Designing a nanobody against a GntR-type helix-turn-helix protein

An aspartate projects from a helix of the target, an HTH gntR-type domain-containing protein, and places a negative charge beside a stretch rich in small alanines. The binder that covers this site is a nanobody. Every structure and every effect on binding described here is computed, not measured.

Target sequence: MAADTGDSPIDPNKIAYVYMQVADHIAARIASGDLQPGARLAGERDLGTEYGVAYLTARRAVRELRERGLVVTLPAKGTFGAYPETTDDGQEP

Starting nanobody: QVQLVESGGGLVQPGRSLRLSCAASGYPIRYLNMAWYRQAPGKQRELVASITYRGSTNYADSVKGRFTISRDNGKNTVYLQMNSLKPEDTAVYYCNVRYNDYWGQGTQVTVSS

A model of the two together, with the target as the first chain:
């Protein structure tokens, strides 16, 4: 379905690995505010459906986001947009 | 929401250099893979150079050895150093987060005798 959806963000013809494309697309959504800090990221199976990729590809993408610090996983609760470190300036020096 | 403002473009003679800046606000770029793109009249926008959040870089073949992408996370800014400019580098240059669909105004680079 990914090749036929027309609205999938993933392009296998790009020179980047598919899981990295998924991760980078989600990173862009976080940066744009589509996924706010503290908001729940869809589960890996739902992300696989959304992006037209295999479950393990979506899982790899989420791992990449976690390694970058863009999401946090709370066991039994899910994966959420992380609060960026520079937002600590909510406390004025 | 990240906001990106490109600057540093201009009209220059072939062989000259320009340095483009991309000032980000609203989200820290330290988490993000960033890139410069360009669009010449009548052509599709193309990836010129990219830099990962860890600092790894990649370049289009047409600019390798002449352009250098860099980032300064402390200033929340990405740069493109463009050396040995050629007329075919003439384009509007855009900075963006990789795979983001929102585009700013860009900055015009014109290389002409």
């Amino acid at each position: 379905m990914a090749a036929d959806t027309g609205d999938s963000p993933i392009d296998p013809n790009k020179i980047a690995y598919v899981y990295m494309q998924v991760a980078d697309h989600i990173a862009a959504r976080i940066a744009s505010g589509d996924l706010q800090p503290g908001a729940r990221l869809a589960g890996e199976r739902d992300l696989g459906t959304e992006y037209g990729v295999a479950y393990l590809t979506a899982r790899r993408a989420v791992r990449e986001l976690r390694e970058r610090g863009l999401v946090v996983t709370l066991p039994a609760k899910g994966t959420f947009g992380a609060y960026p470190e520079t937002t600590d300036d909510g406390q004025e020096p | 929401q990240v906001q990106l403002v490109e600057s540093g473009g201009g009209l220059v003679q072939p062989g000259r250099s320009l340095r483009l800046s991309c000032a980000a606000s609203g989200y820290p770029i330290r988490y993000l893979n960033m890139a410069w793109y360009r669009q010449a009249p009548g052509k599709q926008r193309e990836l010129v150079a990219s830099i990962t959040y860890r600092g790894s870089t990649n370049y289009a073949d047409s600019v390798k050895g002449r352009f250098t992408i860099s980032r300064d996370n402390g200033k929340n800014t990405v740069y493109l150093q463009m050396n040995s400019l050629k007329p075919e580098d003439t384009a509007v240059y855009y900075c963006n987060v990789r795979y983001n669909d929102y585009w700013g105004q860009g900055t015009q680079v014109t290389v002409s005798s």

Numbering runs sequentially along each chain, without an antibody scheme. The aspartate is target D24, which accepts a hydrogen bond from binder N33. The nanobody's CDR1 loop lies across target I30, A31, L70 and P84, CDR2 meets target R68, and CDR3 covers target Q21, D24, H25 and A28. Each variant is built on the current lead, initially the starting nanobody, and compared with it.

Variant 1. R98T and Y99F alter CDR3, where R98 only grazes target D24 and A28, and Y99 rests on target Q21, D24 and H25. Predicted binding with the pair improves, making this the current lead. T98 remains peripheral, while F99 keeps the ring contacts and adds target P9. That extra packing may help, as may removing a positive charge near target K14.

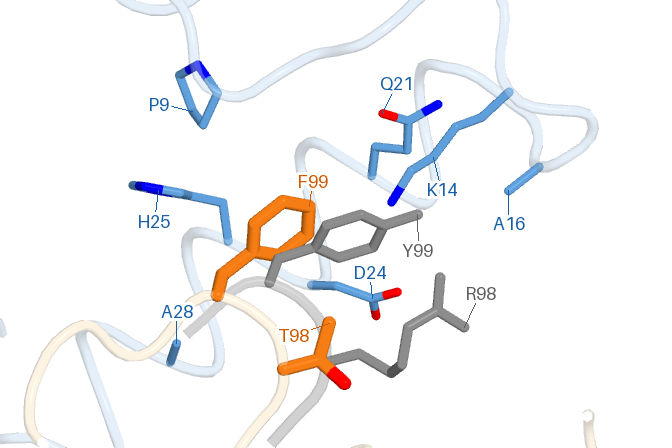
Y99F and R98T near target P9, K14, D24 and H25, with old side chains gray, new ones orange and target residues blue. Each close-up shows one of several predicted models, with close polar atoms joined by dashes; the discussion ignores those that don't recur across predictions.

Variant 2. Y27W enlarges a CDR1 ring that lies against target I30, A31, L70 and P84. Y53A removes a CDR2 ring that packs against target R68 and hydrogen-bonds to target E64. Modelled binding under these changes is severely impaired, and no reliable pose emerges. Crowding at binder position 27 or lost contacts at 53 could be responsible.

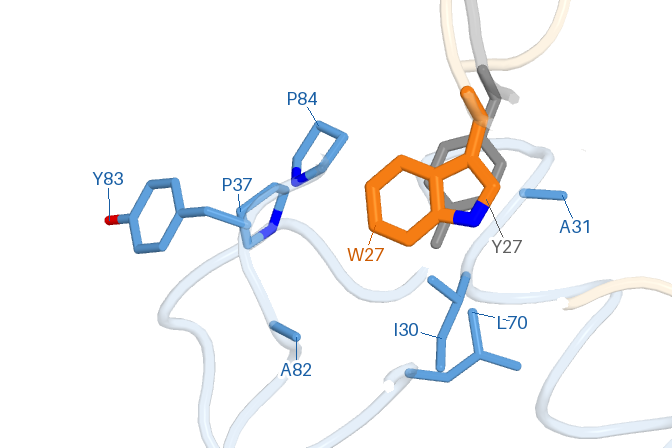
Y27W among target I30, A31, L70 and P84.

Variant 3. Y31R and L32G change CDR1. Y31 touches target G69, L70 and P84 and hydrogen-bonds to the backbone of target E85, while L32 covers target A27 and A31. The mutant looks like a large step backward in the predictions, with no dependable placement. Glycine probably leaves the alanines uncovered, and arginine may be unwelcome near target R68.

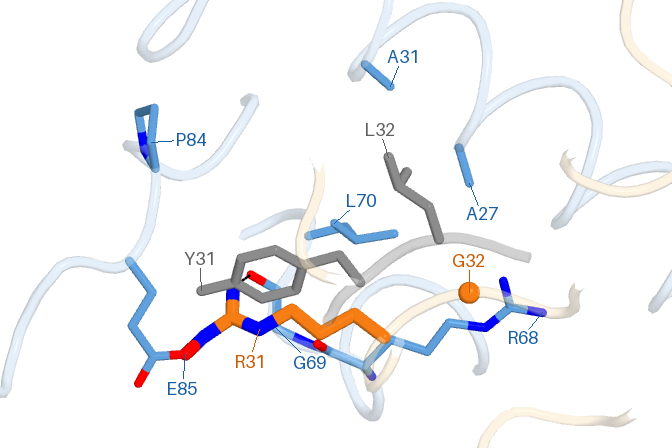
Y31R and L32G near target A27, A31, R68 and L70.

Variant 4. P28Y replaces the CDR1 proline resting on target P84, and Y53F removes the hydroxyl from the tyrosine that bonds to target E64. Computed binding worsens sharply, and the model cannot settle on a pose. Losing proline's backbone restraint or the hydrogen bond could explain this.

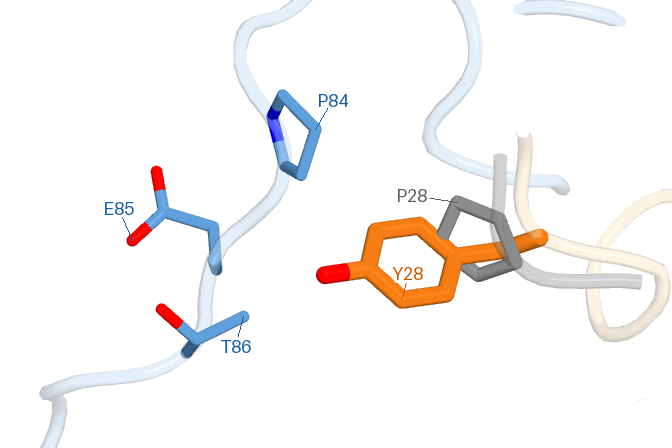
P28Y beside target P84, E85 and T86.

Variant 5. P28Q, R30N and F99Y come together. P28 sits on target P84, R30 brushes target P84, E85 and T87, and F99 contacts target P9, Q21, D24 and H25. Expected binding is greatly impaired. Q28 and N30 find no lasting contact, and Y99 loses target Q21. Binder Y31 also leaves target G69 and P84 for R68, suggesting that CDR1 has slipped.

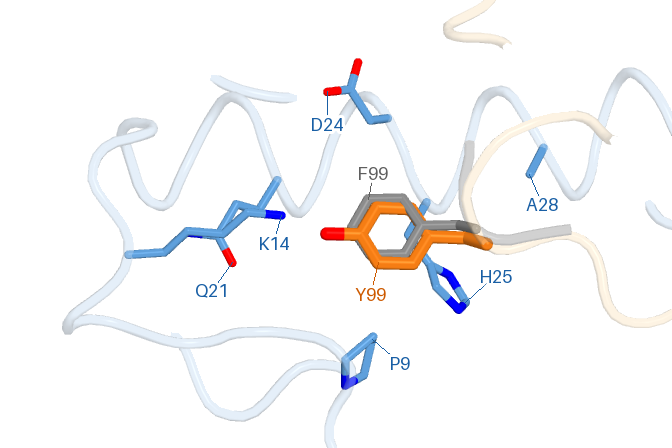
F99Y near target P9, Q21, D24 and H25.

Variant 6. R30A, Y31Q and T98E replace the loosely held R30, the tyrosine on target G69, L70 and P84, and the threonine skimming target D24 and A28. This mutant looks like a predicted improvement and becomes the current lead. The pose shifts, and A30 makes no steady contact. Q31 packs against target R68 and L70, with a backbone hydrogen bond to R68. E98 forms a salt bridge with target K14, which plausibly outweighs repulsion from nearby target D24, although no change is tested alone.

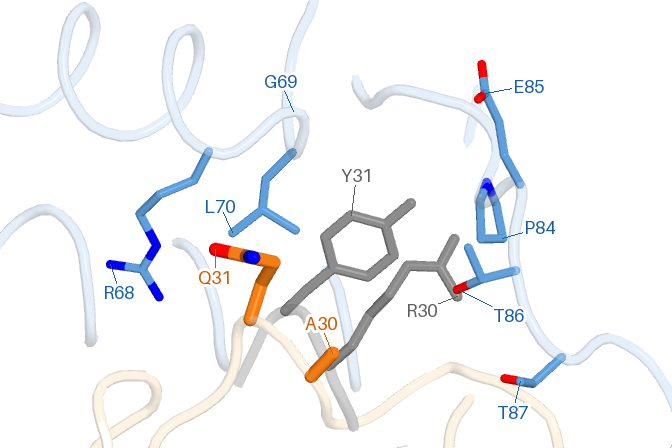
Y31Q and R30A near target R68, L70 and P84.

Variant 7. V97G and F99Y alter CDR3, where V97 touches target A28 and F99 now lies on target D24 and H25. Predicted binding worsens greatly, with no convincing pose. Tyrosine has already sat at binder position 99 in placed complexes, so suspicion falls on glycine, which removes packing and loosens the backbone.

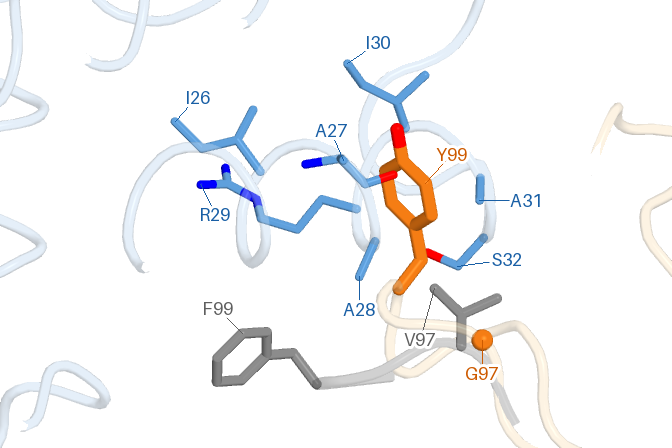
F99Y and V97G, laid onto the earlier design's pose, near target A27, A28 and A31.

Variant 8. Y53V and F99Q replace the ring at target E64 and R68 and the ring at target D24 and H25. Binding is computed to be heavily impaired, and the complex is left uncertain. Neither replacement offers a broad, flat face, so lost packing is a likely cause.

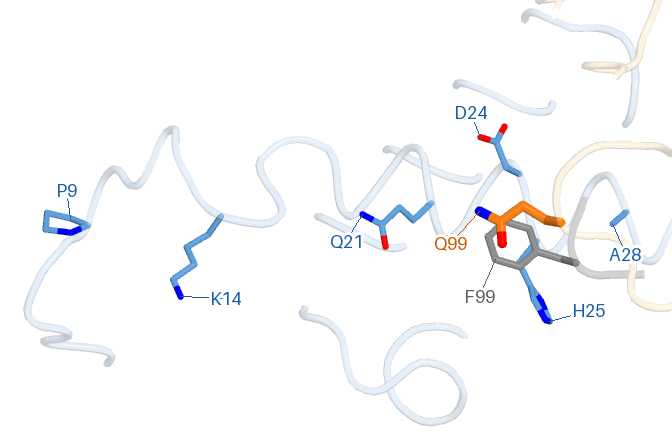
F99Q near target Q21, D24 and H25.

Variant 9. G26T changes a CDR1 glycine that barely reaches target Q91, and F99Y adds a hydroxyl to the ring on target D24 and H25. The mutant looks like an improvement in the model and becomes the current lead. T26 has no stable contact, and binder Y27 loses target L70. Y99 keeps the ring's contacts, adds target P9 and hydrogen-bonds to target K14. That bond may explain the gain, but it seems to need the right setting: this change also appears in two losing variants, and the reverse in a winning one.

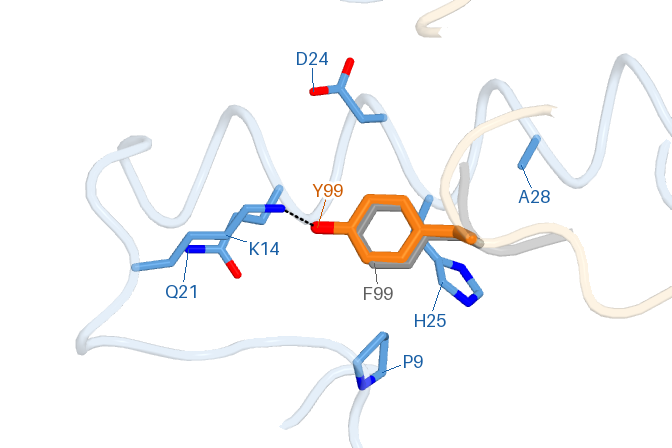
F99Y near target P9, K14, D24 and H25.

Variant 10. P28N, V97T and Y99R replace the residues on target P84, on target A28, and on the patch of target P9, K14, D24 and H25. Modelled binding worsens steeply, without a trustworthy pose. All three make packing positions more polar, and arginine might also repel target K14.

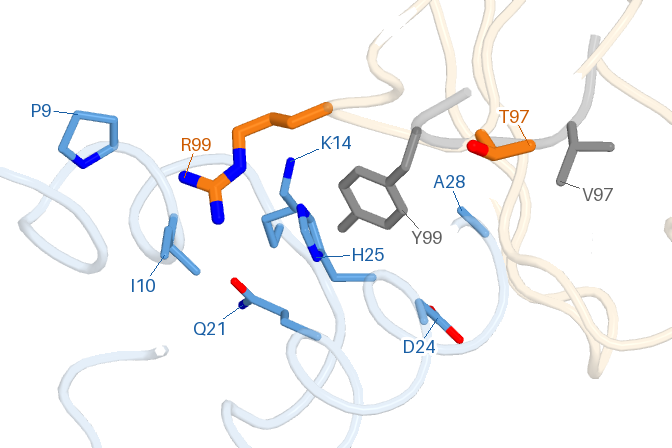
Y99R and V97T near target K14, D24, H25 and A28.

Variant 11. Y27L, P28N and Y53S alter the tyrosine on target I30, A31 and P84, the proline on target P84, and the tyrosine at target E64 and R68. Predicted binding is badly impaired, and no clear placement is found. Removing rings from both CDR1 and CDR2 probably costs too much contact surface.

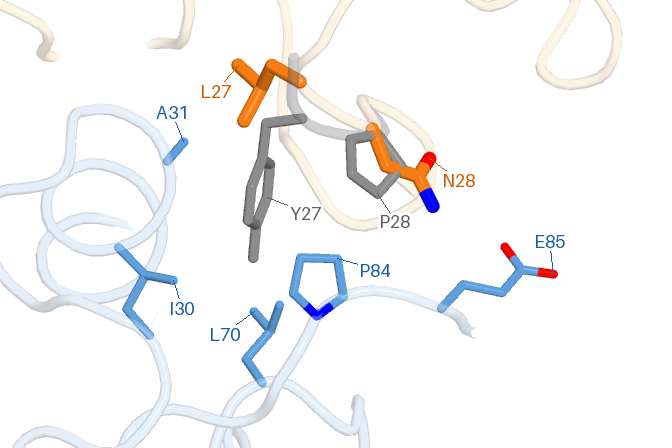
Y27L and P28N, laid onto the earlier design's pose, near target I30, A31 and P84.

Variant 12. I29L changes a CDR1 residue with no persistent target contact, and Q31Y restores tyrosine where glutamine meets target R68 and L70. Honestly, the mutant looks like a big step backward in the model. L29 stays off the target. Y31 keeps the backbone bond and target L70 but stops packing against target R68, while binder Y27 loses target P84. Either change could have reshaped the loop.

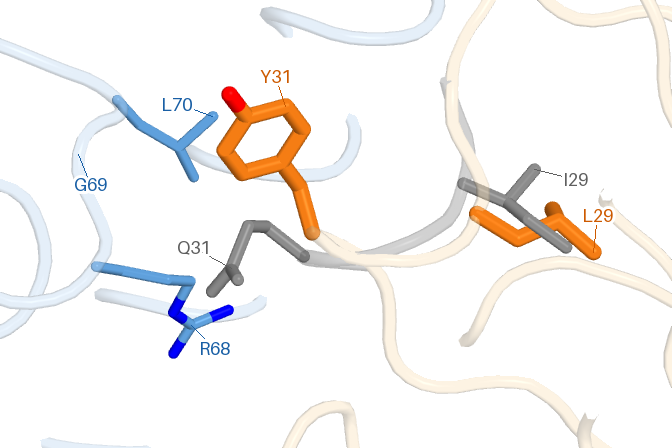
Q31Y and I29L near target R68, G69 and L70.

Variant 13. Y27V and L32S shrink the side chains covering target I30, A31 and P84, and target A27 and A31. Expected binding worsens drastically, and the model offers no firm pose. The shorter residues probably cannot cover this hydrophobic patch.

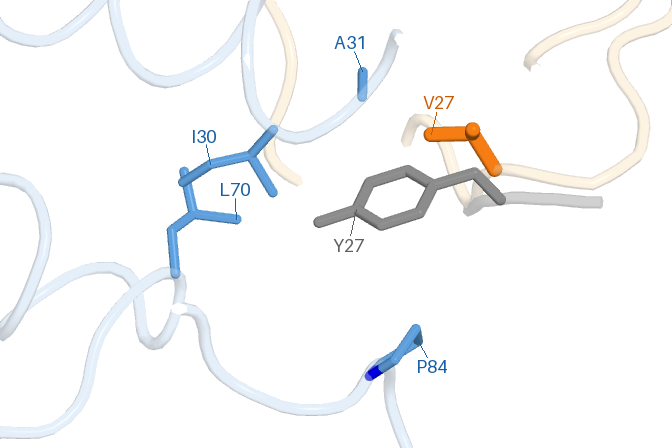
Y27V, laid onto the earlier design's pose, near target I30, A31 and P84.

Variant 14. E98N neutralizes the glutamate paired with target K14 and close to target D24, while N100L changes a CDR3 residue skirting target A28 and S32. Computed binding is strongly impaired. The pose moves, N98 lies against target D24, binder Y99 gains target Q21, and L100 remains marginal. The salt bridge is gone, suggesting that it matters more than relief from repulsion, though leucine may share the blame.

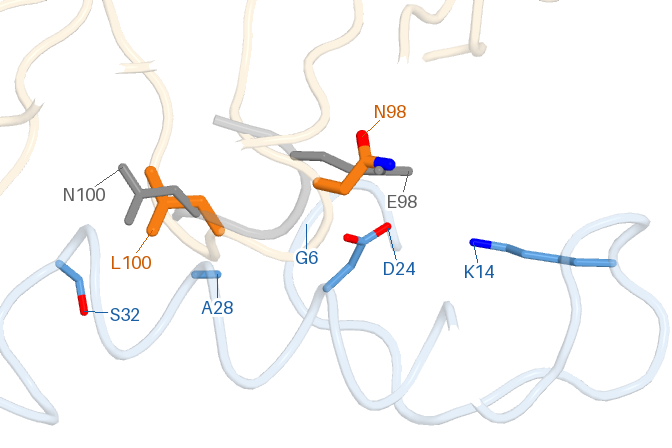
E98N and N100L near target K14, D24, A28 and S32.

Variant 15. Q31W, Y53W and V97F enlarge the residues at target R68 and L70, at target E64 and R68, and at target A28. The mutant looks like a major predicted setback. In a shifted pose, W31 keeps its packing but loses the backbone bond, and W53 bonds to target D24 instead of E64. F97 spreads onto target A31 and S32, and binder Y99 gains target A28. The added bulk seems to displace a better fit.

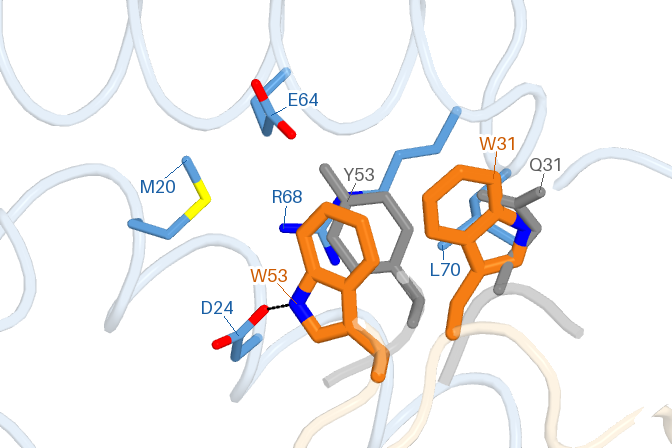
Y53W and Q31W near target D24, E64, R68 and L70.

Variant 16. L32Y and Y99W enlarge the leucine on target A27 and A31 and the tyrosine at target P9, K14, D24 and H25. Predicted binding worsens markedly, leaving no credible pose. Tyrosine may crowd the alanines, and tryptophan lacks the hydroxyl that reaches target K14.

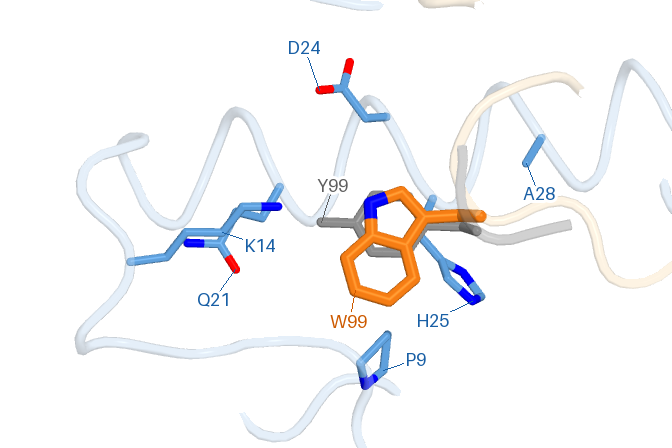
Y99W near target P9, K14, D24 and H25.

Variant 17. P28S and Y53N put small polar residues in place of the proline on target P84 and the tyrosine at target E64 and R68. Modelled binding is deeply impaired. Both S28 and binder Y27 lose target P84, while N53 scarcely reaches target R68 and misses E64. Asparagine can donate hydrogen bonds but appears too short here.

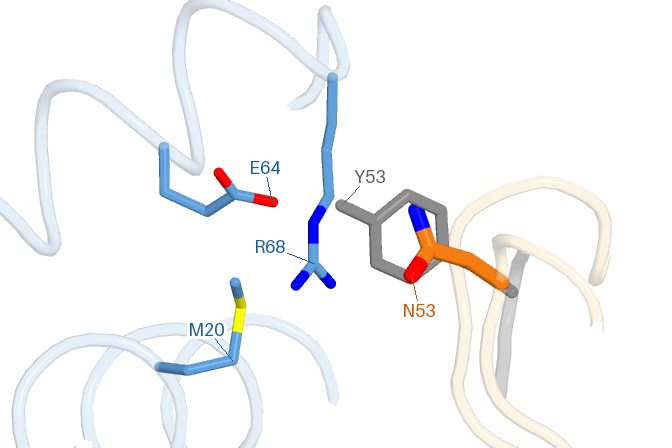
Y53N near target M20, E64 and R68.

Variant 18. P28Y replaces the proline on target P84, and N33K replaces the CDR1 asparagine bonded to target D24. The mutant looks like a long step backward in the predictions. Y28 only brushes target E85 and T86, and binder Y27 loses target I30 and P84. K33 touches target D24 without a salt bridge and lies near the like-charged target K14. Binder E98 is no longer close to target D24, but lost packing and new repulsion probably dominate.

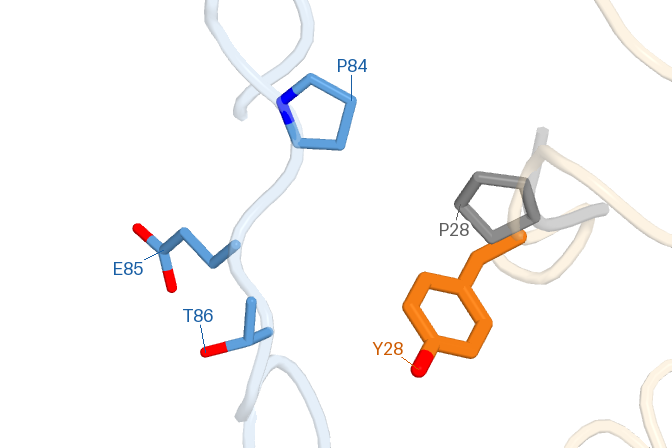
P28Y near target P84, E85 and T86.

Variant 19. Y27L, V97T and E98N alter the contacts with target I30, A31 and P84, with target A28, and with target K14. Computed binding worsens severely, and the placement is unreliable. Reduced hydrophobic packing and the missing charge may both contribute.

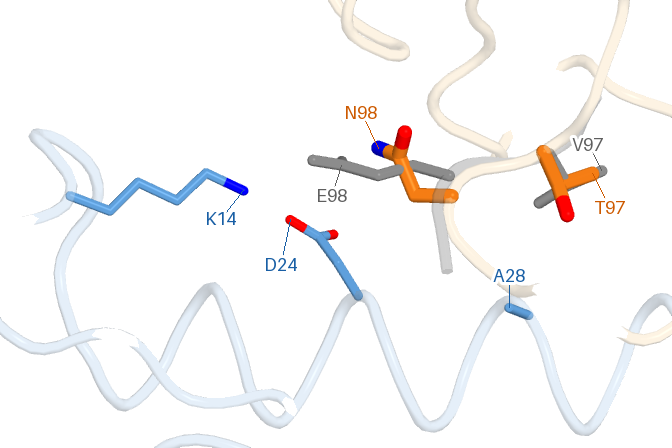
E98N and V97T, laid onto the earlier design's pose, near target K14, D24 and A28.

The best design is variant 9, which differs from the start by G26T, R30A, Y31Q and R98E. It is predicted to bind far better than the starting nanobody, with moderate confidence in the modelled interface.

Final nanobody: QVQLVESGGGLVQPGRSLRLSCAASTYPIAQLNMAWYRQAPGKQRELVASITYRGSTNYADSVKGRFTISRDNGKNTVYLQMNSLKPEDTAVYYCNVEYNDYWGQGTQVTVSS

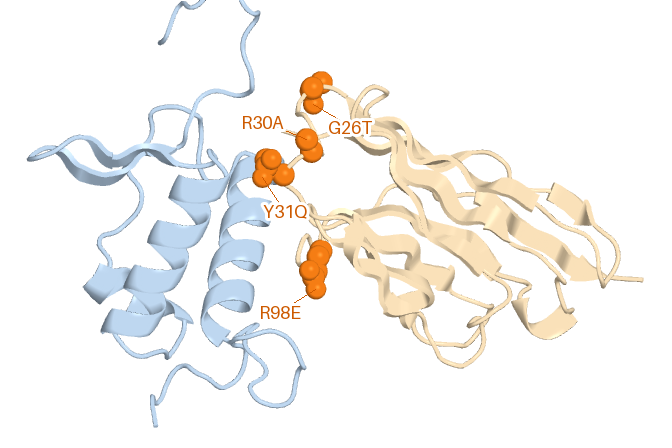
The final complex, with the target pale blue, the binder pale orange and side chains that differ from the start as orange spheres.

What this target wants must be inferred from changes made in groups. The predictions favor closely fitting hydrophobic side chains along its helix: binder Y27 on target I30 and A31, L32 on target A27 and A31, and V97 on target A28, with P28 against target P84. Binder Q1 and V2, never varied, meet target S32 and A31.

Around that core, they favor an acid at binder position 98 and a tyrosine at 99, both reaching target K14, and the neutral donor N33 for target D24. Binder Y53 supplies a ring for target R68 and a hydroxyl for target E64, while Q31 fits against target R68 and L70. The predictions argue against shrinking the core residues, enlarging them into bulkier aromatics, replacing the CDR1 proline, or putting positive charge near target K14.